The target is a Rieske domain-containing protein from Bacteroidota: MKWIAINKNELKDMPIQILVVEGKKICLVHYNDEYFATSAKCPHAGADISQGWCESGYLVCPFHRYKYNLETGRGVAGQGDYIEKYSVKENENQLLIGLTESWWKRILGFII

The starting binder is a 112-residue nanobody: EVQLVESGGGLVQAGGSLRLSCVASGITLKDNILAWYRQPPGNERDWVATIPPDEPYAADSVKGRFTVSRDNAKNTLYLQMNSLEPEDTATYYCWDNTNKIWGQGTLVTVSS

Predicted starting complex, target first:
Amino acid sequence: MKWIAINKNELKDMPIQILVVEGKKICLVHYNDEYFATSAKCPHAGADISQGWCESGYLVCPFHRYKYNLETGRGVAGQGDYIEKYSVKENENQLLIGLTESWWKRILGFII
Amino acid sequence: EVQLVESGGGLVQAGGSLRLSCVASGITLKDNILAWYRQPPGNERDWVATIPPDEPYAADSVKGRFTVSRDNAKNTLYLQMNSLEPEDTATYYCWDNTNKIWGQGTLVTVSS
Repeated sequence: MKWIAINKNELKDMPIQILVVEGKKICLVHYNDEYFATSAKCPHAGADISQGWCESGYLVCPFHRYKYNLETGRGVAGQGDYIEKYSVKENENQLLIGLTESWWKRILGFII
Repeated sequence: EVQLVESGGGLVQAGGSLRLSCVASGITLKDNILAWYRQPPGNERDWVATIPPDEPYAADSVKGRFTVSRDNAKNTLYLQMNSLEPEDTATYYCWDNTNKIWGQGTLVTVSS
């Protein structure tokens, strides 16, 4: 796991935003004074989930109302799916986002 | 330059109604994902309602009382607020999620 530091002063003042971290799009959610990170694509149809909203501890995709638990990434009962979560640590000034590097990305880094 | 301007806020008695408007300039709102958020005094912005391409949705706390709509001919987003409660007191913001633009906000105060 690779930890990437993001300065909080670089974040936009919005509830859900996209970060590009090491070439990967991350959906960063600020909800109830906590930060959560998910993949940027809705698992159902591949839509941009950052265009959604948060309600009752769920991230909601605007296109089909698919909901994903912010703490676990699991879809609500009946969906049978999940959205990928990334670990988030925070202190006063920074967020640390935990990414798992693919073996393919490591191979490219050795060649270049 | 894209600009969103809210209007229609004010002081209203509990049980009353208000209609908020958000007029866009520099963009066309058609097909955009648009939303209303509100910020109660001393709190973070909370999601109120969204109008995506298919069907509008409202938060459970305002469901049945608030209705979001769009008039493409007037390039305007609306929030119809009925049966207002003191807990609805907040600054209301329109949000164009497609262009990532906040409006300036309009204050709604609901007295008991």

The site on the target includes a loop carrying Asp13, Met14 and Pro15, a stretch from Gln51 through Trp53 to Glu55, and Pro62, Phe63 and Arg65. The nanobody meets it with framework residues and its three binding loops, CDR1 to CDR3. Numbering is sequential along each chain, with no antibody scheme applied. All structures and binding changes here are computed, and none is measured.

## Trial 1

Binder Thr50, in CDR2, rests against target Trp53. What does Thr50→Ala do to the interaction?

Nothing notable is predicted. Alanine still touches Trp53, so threonine's hydroxyl seems dispensable. The salt bridge from binder Arg45 to target Asp13 disappears at no evident cost. Threonine stays.

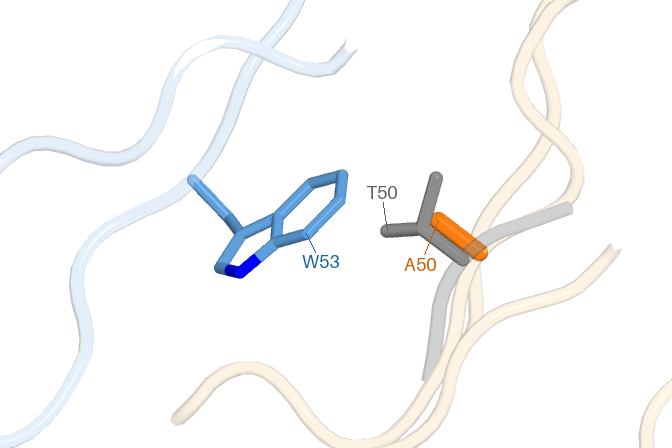
Thr50→Ala beside target Trp53, with the old side chain gray, the new one orange and the target blue. These views use one predicted model apiece and draw its polar contacts as dashes; the description keeps to bonds found in a majority of the models.

## Trial 2

Binder Asp54, in CDR2, only grazes target Pro62. Does Asp54→Gly strengthen the binder's hold?

No, predicted binding gets weaker, and the variant cannot be placed reliably on the target. So faint a contact hardly explains this, though glycine may make the loop too flexible. Aspartate stays.

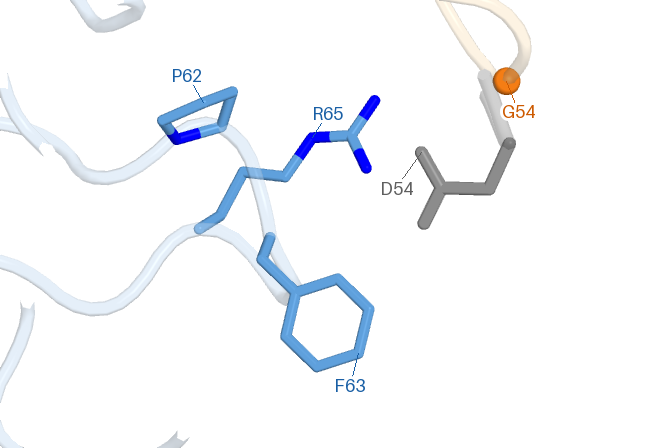
Asp54→Gly with target Pro62, Phe63 and Arg65.

## Trial 3

Binder Pro53, in CDR2, lies against target Phe63. Is binding worse or better with Pro53→Leu?

Neither, as modelled. Leucine makes no lasting contact, which suggests that touching Phe63 contributes little. Proline stays.

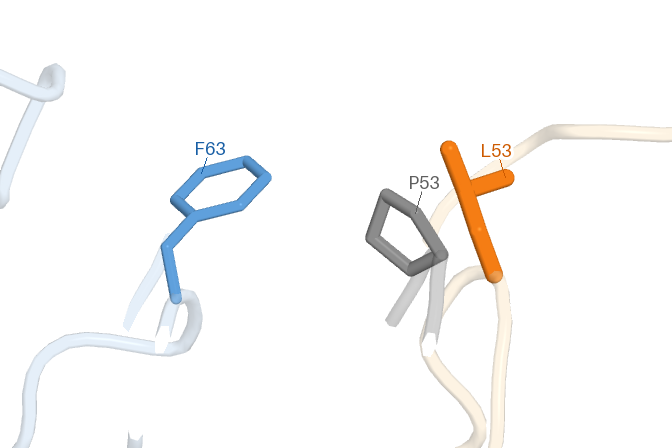
Pro53→Leu near target Phe63.

## Trial 4

Binder Trp95, in CDR3, packs against target Met14. What does Trp95→Tyr do to the interaction?

The predicted interaction holds. Tyrosine only brushes Met14, and binder Arg45 and Trp102 lose their bonds to target Asp13. Meanwhile, binder Lys100 gains a hydrogen bond to the target's Ser50 backbone, and binder Glu55 packs against target Arg65. These changes may cancel out. Tryptophan stays.

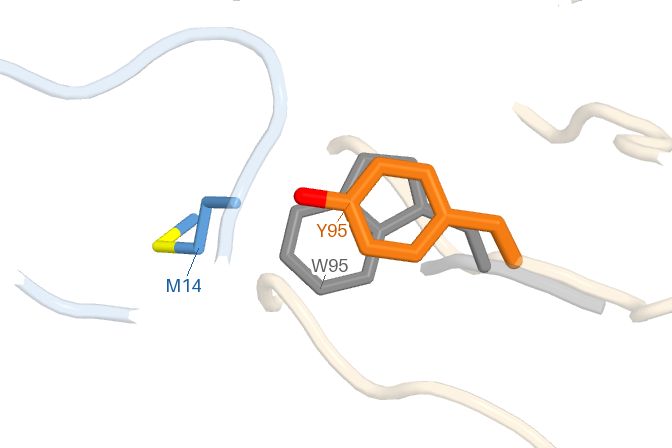
Trp95→Tyr beside target Met14.

## Trial 5

Binder Ile33, in CDR1, touches target Gln51 and Phe63. Does Ile33→Asn strengthen the binder's hold?

Yes, predicted binding is stronger. Asparagine hydrogen-bonds to both the backbone and the side chain of Gln51, and binder Asn97 gains a bond to that side chain too. An amide probably suits this polar partner better than a hydrocarbon does. The mutation joins the best design so far.

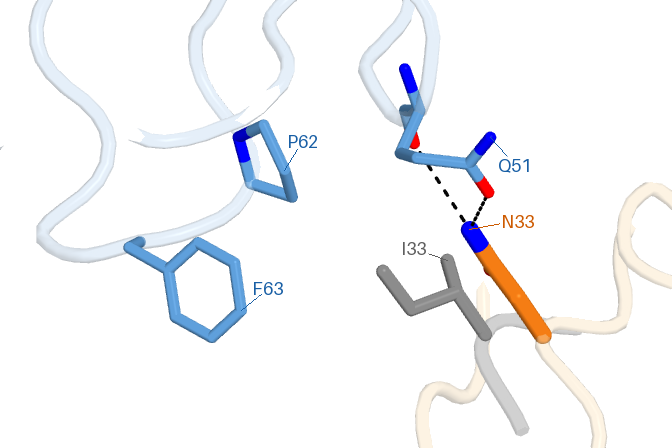
Ile33→Asn with target Gln51, Pro62 and Phe63.

## Trial 6

Binder Ala59, in CDR2, just reaches target Glu55. Is binding worse or better with Ala59→Lys?

The prediction is unchanged. Lysine could in principle pair with glutamate, but it makes only the same marginal contact, with no salt bridge. Alanine stays.

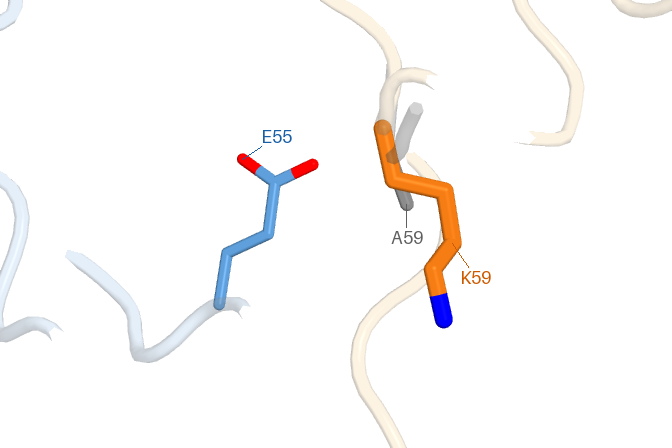
Ala59→Lys near target Glu55.

## Trial 7

Binder Lys30, in CDR1, has no consistent contact with the target. What does Lys30→Glu do to the interaction?

Little changes in the model. Glutamate finds no partner either, so the reversed charge is probably too distant to matter. Lysine stays.

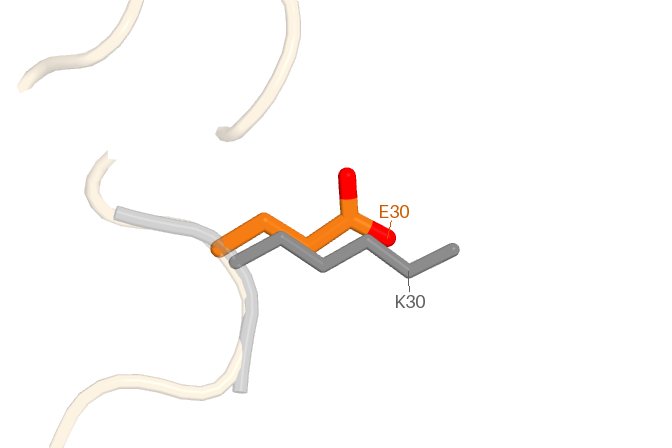
Lys30→Glu, with no target residue close enough to draw.

## Trial 8

Binder Asn33 hydrogen-bonds to the backbone and side chain of target Gln51. Does Asn33→Gln strengthen the binder's hold?

No, binding is predicted to weaken. Glutamine keeps the backbone bond but loses the one to the side chain. Its extra methylene likely carries the amide out of position. Asparagine stays.

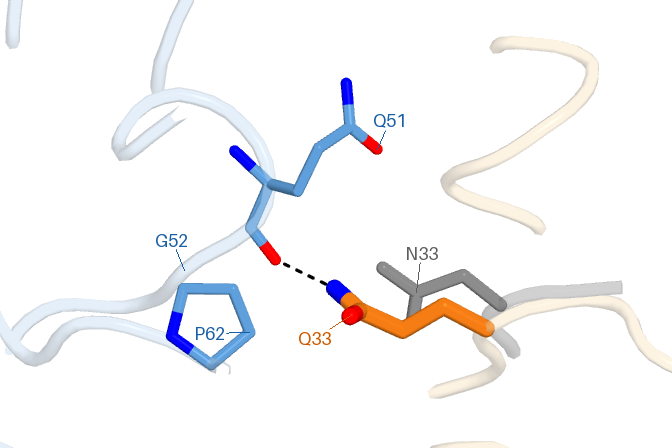
Asn33→Gln with target Gln51, Gly52 and Pro62.

## Trial 9

Binder Trp95 lays its large ring against target Met14. Is binding worse or better with Trp95→Leu?

It is predicted to be far better. Leucine still packs against Met14, while binder Asn33 settles against target Gln51 and binder Glu44 against target Asn32. Binder Asn97 trades its bond to the Gln51 side chain for one to the target's Ser50 backbone. A compact hydrophobic group may let the surfaces fit more closely. The best design so far now carries Asn33 and Leu95.

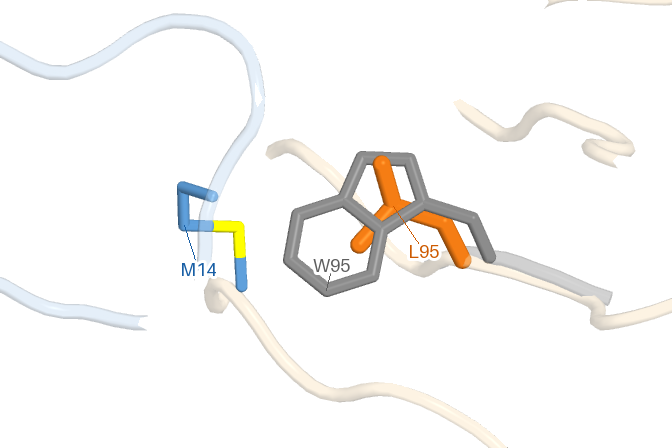
Trp95→Leu beside target Met14.

## Trial 10

Binder Glu55, in CDR2, forms a salt bridge with target Arg65. What does Glu55→Asp do to the interaction?

The computed interaction holds. The shorter aspartate loses touch with the target, which implies that the bridge is worth little, as is common for charge pairs exposed to water. Glutamate stays.

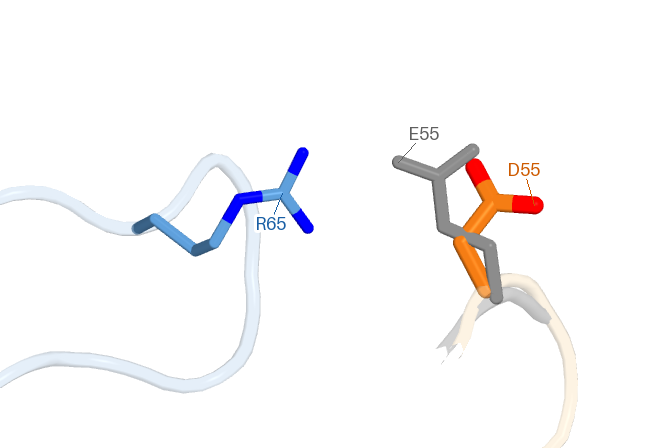
Glu55→Asp near target Arg65.

## Trial 11

Binder Asn33 now rests against target Gln51 and hydrogen-bonds to its backbone. Does Asn33→Trp strengthen the binder's hold?

No, modelled binding gets weaker. Tryptophan touches target Gln51, Pro62 and Phe63, but the hydrogen bond goes, as does the bridge from binder Glu55 to target Arg65. Broader contact apparently cannot replace a small, well-placed polar group. Asparagine stays.

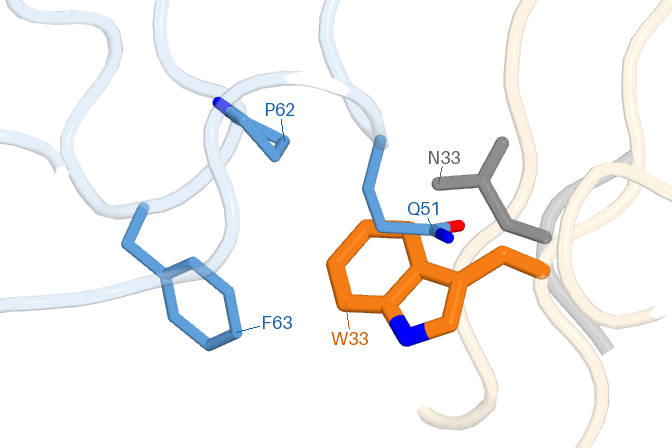
Asn33→Trp with target Gln51, Pro62 and Phe63.

## Trial 12

Binder Leu95 sits against target Met14. Is binding worse or better with Leu95→Ser?

It is far worse in the prediction, and no dependable bound arrangement emerges. Serine is probably too small and polar to cover the methionine. Leucine stays.

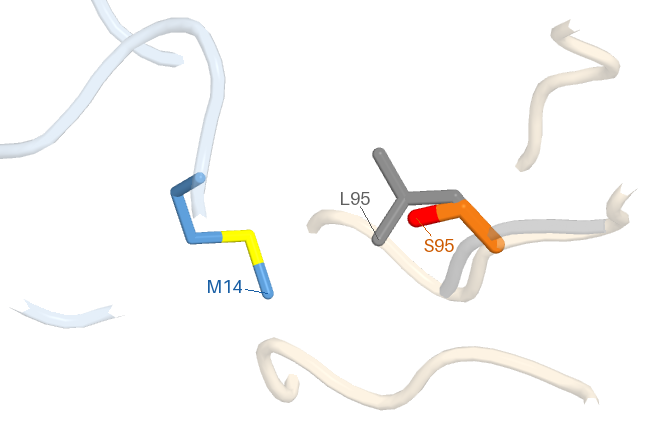
Leu95→Ser beside target Met14, with the variant overlaid on the earlier design's pose.

## Trial 13

Binder Thr50 touches target Trp53. What does Thr50→Tyr do to the interaction?

It is predicted to loosen it greatly. Tyrosine packs against target Gly52 and Trp53 and hydrogen-bonds to the Gln51 backbone, while binder Asn97 and Thr98 gain bonds to the same stretch. Binder Asn33, however, loses both its backbone bond and its packing with Gln51. Since alanine is tolerated at position 50, the likely trouble is bulk that displaces Asn33. Threonine stays.

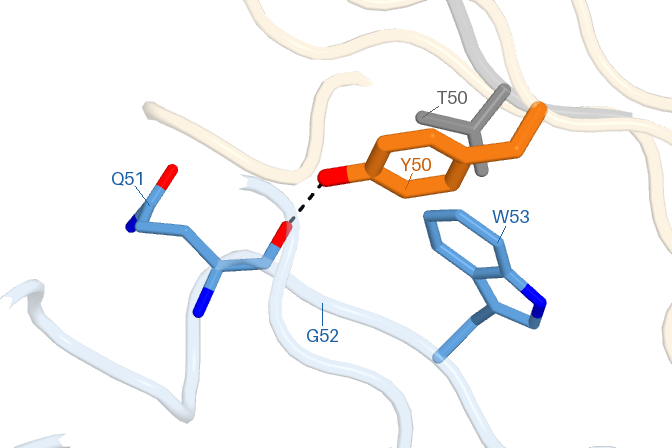
Thr50→Tyr with target Gln51, Gly52 and Trp53.

## Trial 14

In the best design so far, binder Pro53 no longer touches the target consistently. Does Pro53→Gly strengthen the binder's hold?

No, predicted binding stays roughly where it was. Glycine makes no contact either. Binder Asn33 stops packing against target Gln51 and binder Glu55 loses its bridge to target Arg65, apparently at little cost. Proline stays.

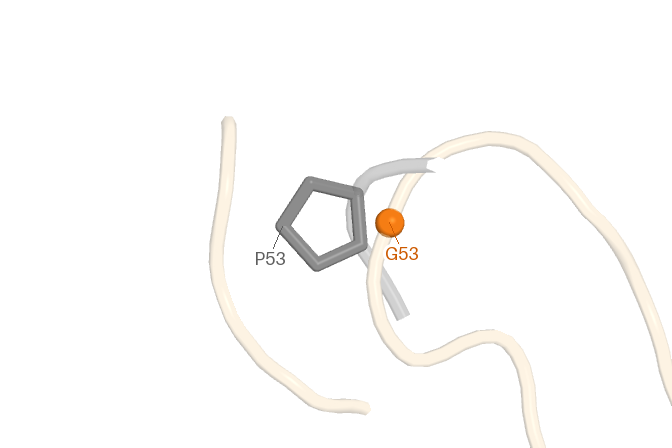
Pro53→Gly, with no target residue near enough to show.

## Trial 15

Binder Leu95 packs against target Met14. Is binding worse or better with Leu95→Phe?

The model makes it far worse. Phenylalanine fails to keep hold of Met14, and binder Trp102 loses that contact too. Binder Asn33 stops packing against target Gln51, and binder Asn97 loses its bond to the target's Ser50 backbone. Taken with tryptophan and tyrosine, this suggests that rigid rings fit here less well than branched leucine, which stays.

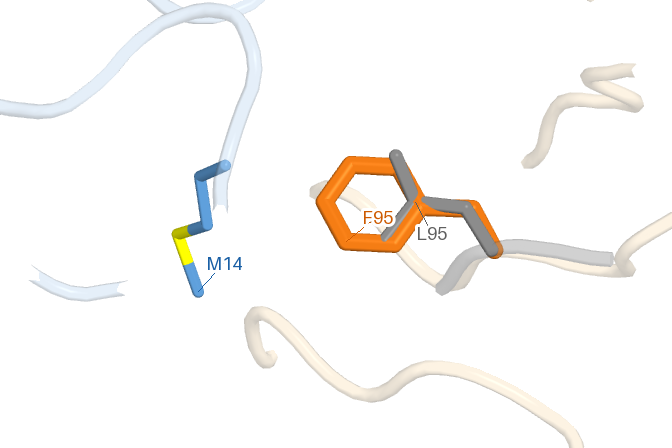
Leu95→Phe near target Met14.

## Trial 16

Binder Tyr57, in CDR2, lies against target Trp53 and Arg65 and hydrogen-bonds to the arginine. What does Tyr57→His do to the interaction?

The interaction is expected to hold. Histidine reproduces these contacts, presumably because it also combines a flat ring with a polar group. Tyrosine stays.

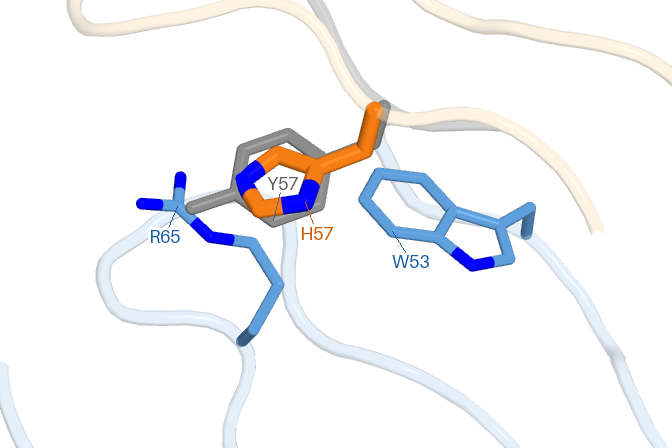
Tyr57→His with target Trp53 and Arg65.

## Trial 17

Binder Pro52, in CDR2, touches target Pro62 in the starting design but has no stable contact in the best design so far. Does Pro52→Ile strengthen the binder's hold?

Yes, it strengthens predicted binding. Isoleucine reaches Pro62, and this nonpolar contact seems to outweigh the losses. Binder Asn33 gives up its packing and backbone bond with target Gln51, though it now bonds to the side chain, and binder Glu55 loses its bridge to target Arg65. Ile52 is carried forward with Asn33 and Leu95.

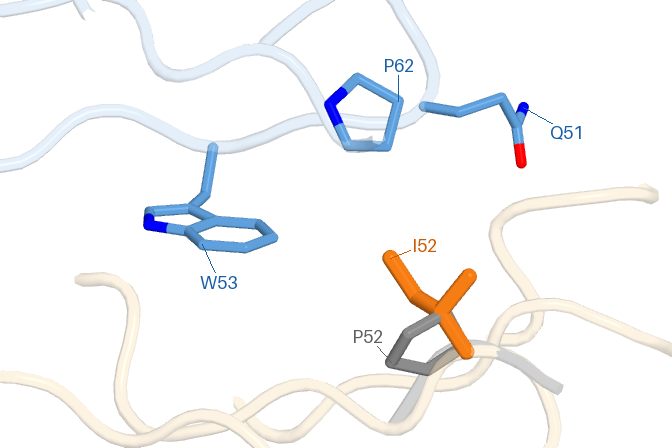
Pro52→Ile with target Gln51, Trp53 and Pro62.

## Trial 18

Binder Asn32, in CDR1, makes no persistent contact with the target. Is binding worse or better with Asn32→Lys?

Neither, by the prediction. Lysine also stays clear of the target, so its charge likely has nothing to act on. Asparagine stays.

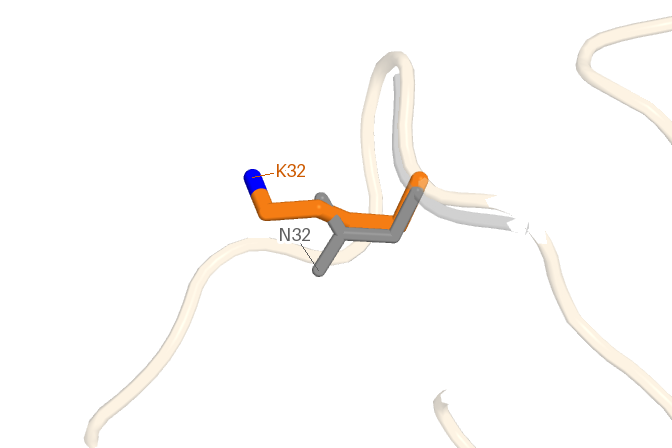
Asn32→Lys, with no target residue close enough to draw.

## Trial 19

Binder Pro53, now next to Ile52, still lacks a regular partner on the target. What does Pro53→Gly do to the interaction in this setting?

Nothing notable is predicted. Glycine remains out of contact, and binder Asn97 shifts a hydrogen bond from the backbone of target Ser50 to that of Gly52, seemingly an even exchange. Proline stays.

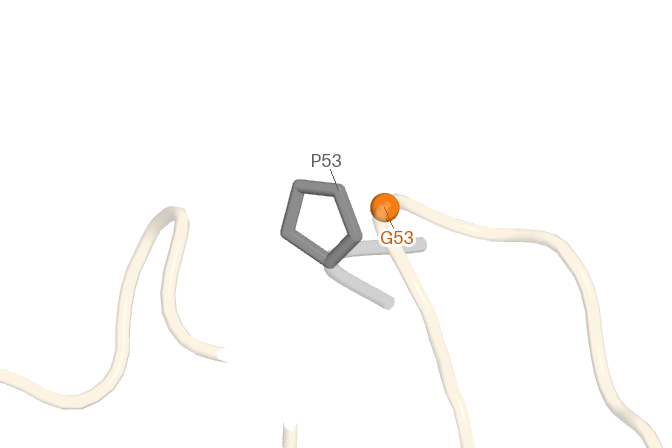
Pro53→Gly in the Ile52 design, with no target residue within drawing range.

## What this target wants

The best design overall carries Ile33→Asn, Pro52→Ile and Trp95→Leu. It is predicted to bind far better than the starting nanobody, and its interface is modelled with confidence.

Its sequence is: EVQLVESGGGLVQAGGSLRLSCVASGITLKDNNLAWYRQPPGNERDWVATIIPDEPYAADSVKGRFTVSRDNAKNTLYLQMNSLEPEDTATYYCLDNTNKIWGQGTLVTVSS

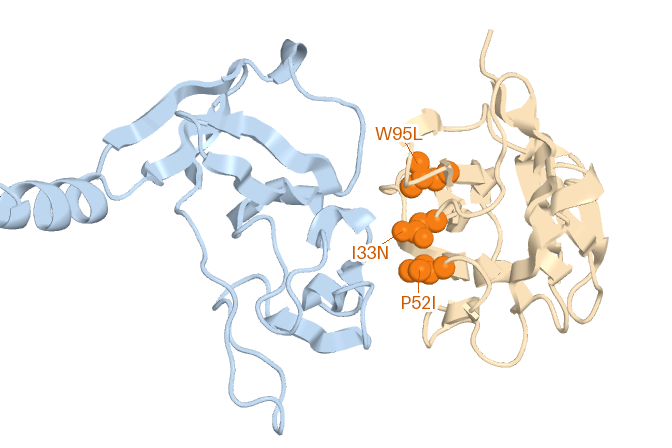
The whole final complex, with the target pale blue, the binder pale orange and the side chains that differ from the start as orange spheres.

The predictions favor branched, nonpolar side chains at two binder positions: leucine at 95 against target Met14, and isoleucine at 52 against target Pro62. Facing target Gln51, they favor a short amide at binder position 33. Beside target Trp53, binder position 50 does best with a small residue, and position 57 accepts a polar ring, either tyrosine or histidine.

Other modelled contacts go untested by mutation. Binder Tyr37, Arg45, Lys100 and Trp102 hold the target loop from Asp13 to Pro15, binder Trp47 lies against target Trp53 and Glu55, and binder Asn97 and Lys100 hydrogen-bond to the target's Ser50–Gln51 stretch.

The predictions argue against aromatic rings or serine at binder position 95, glutamine or tryptophan at 33, tyrosine at 50 and glycine at 54. The changes tried at 30, 32, 53, 55 and 59 make little difference. Overall, they favor side chains of fitting size and shape over added charge or extra contacts.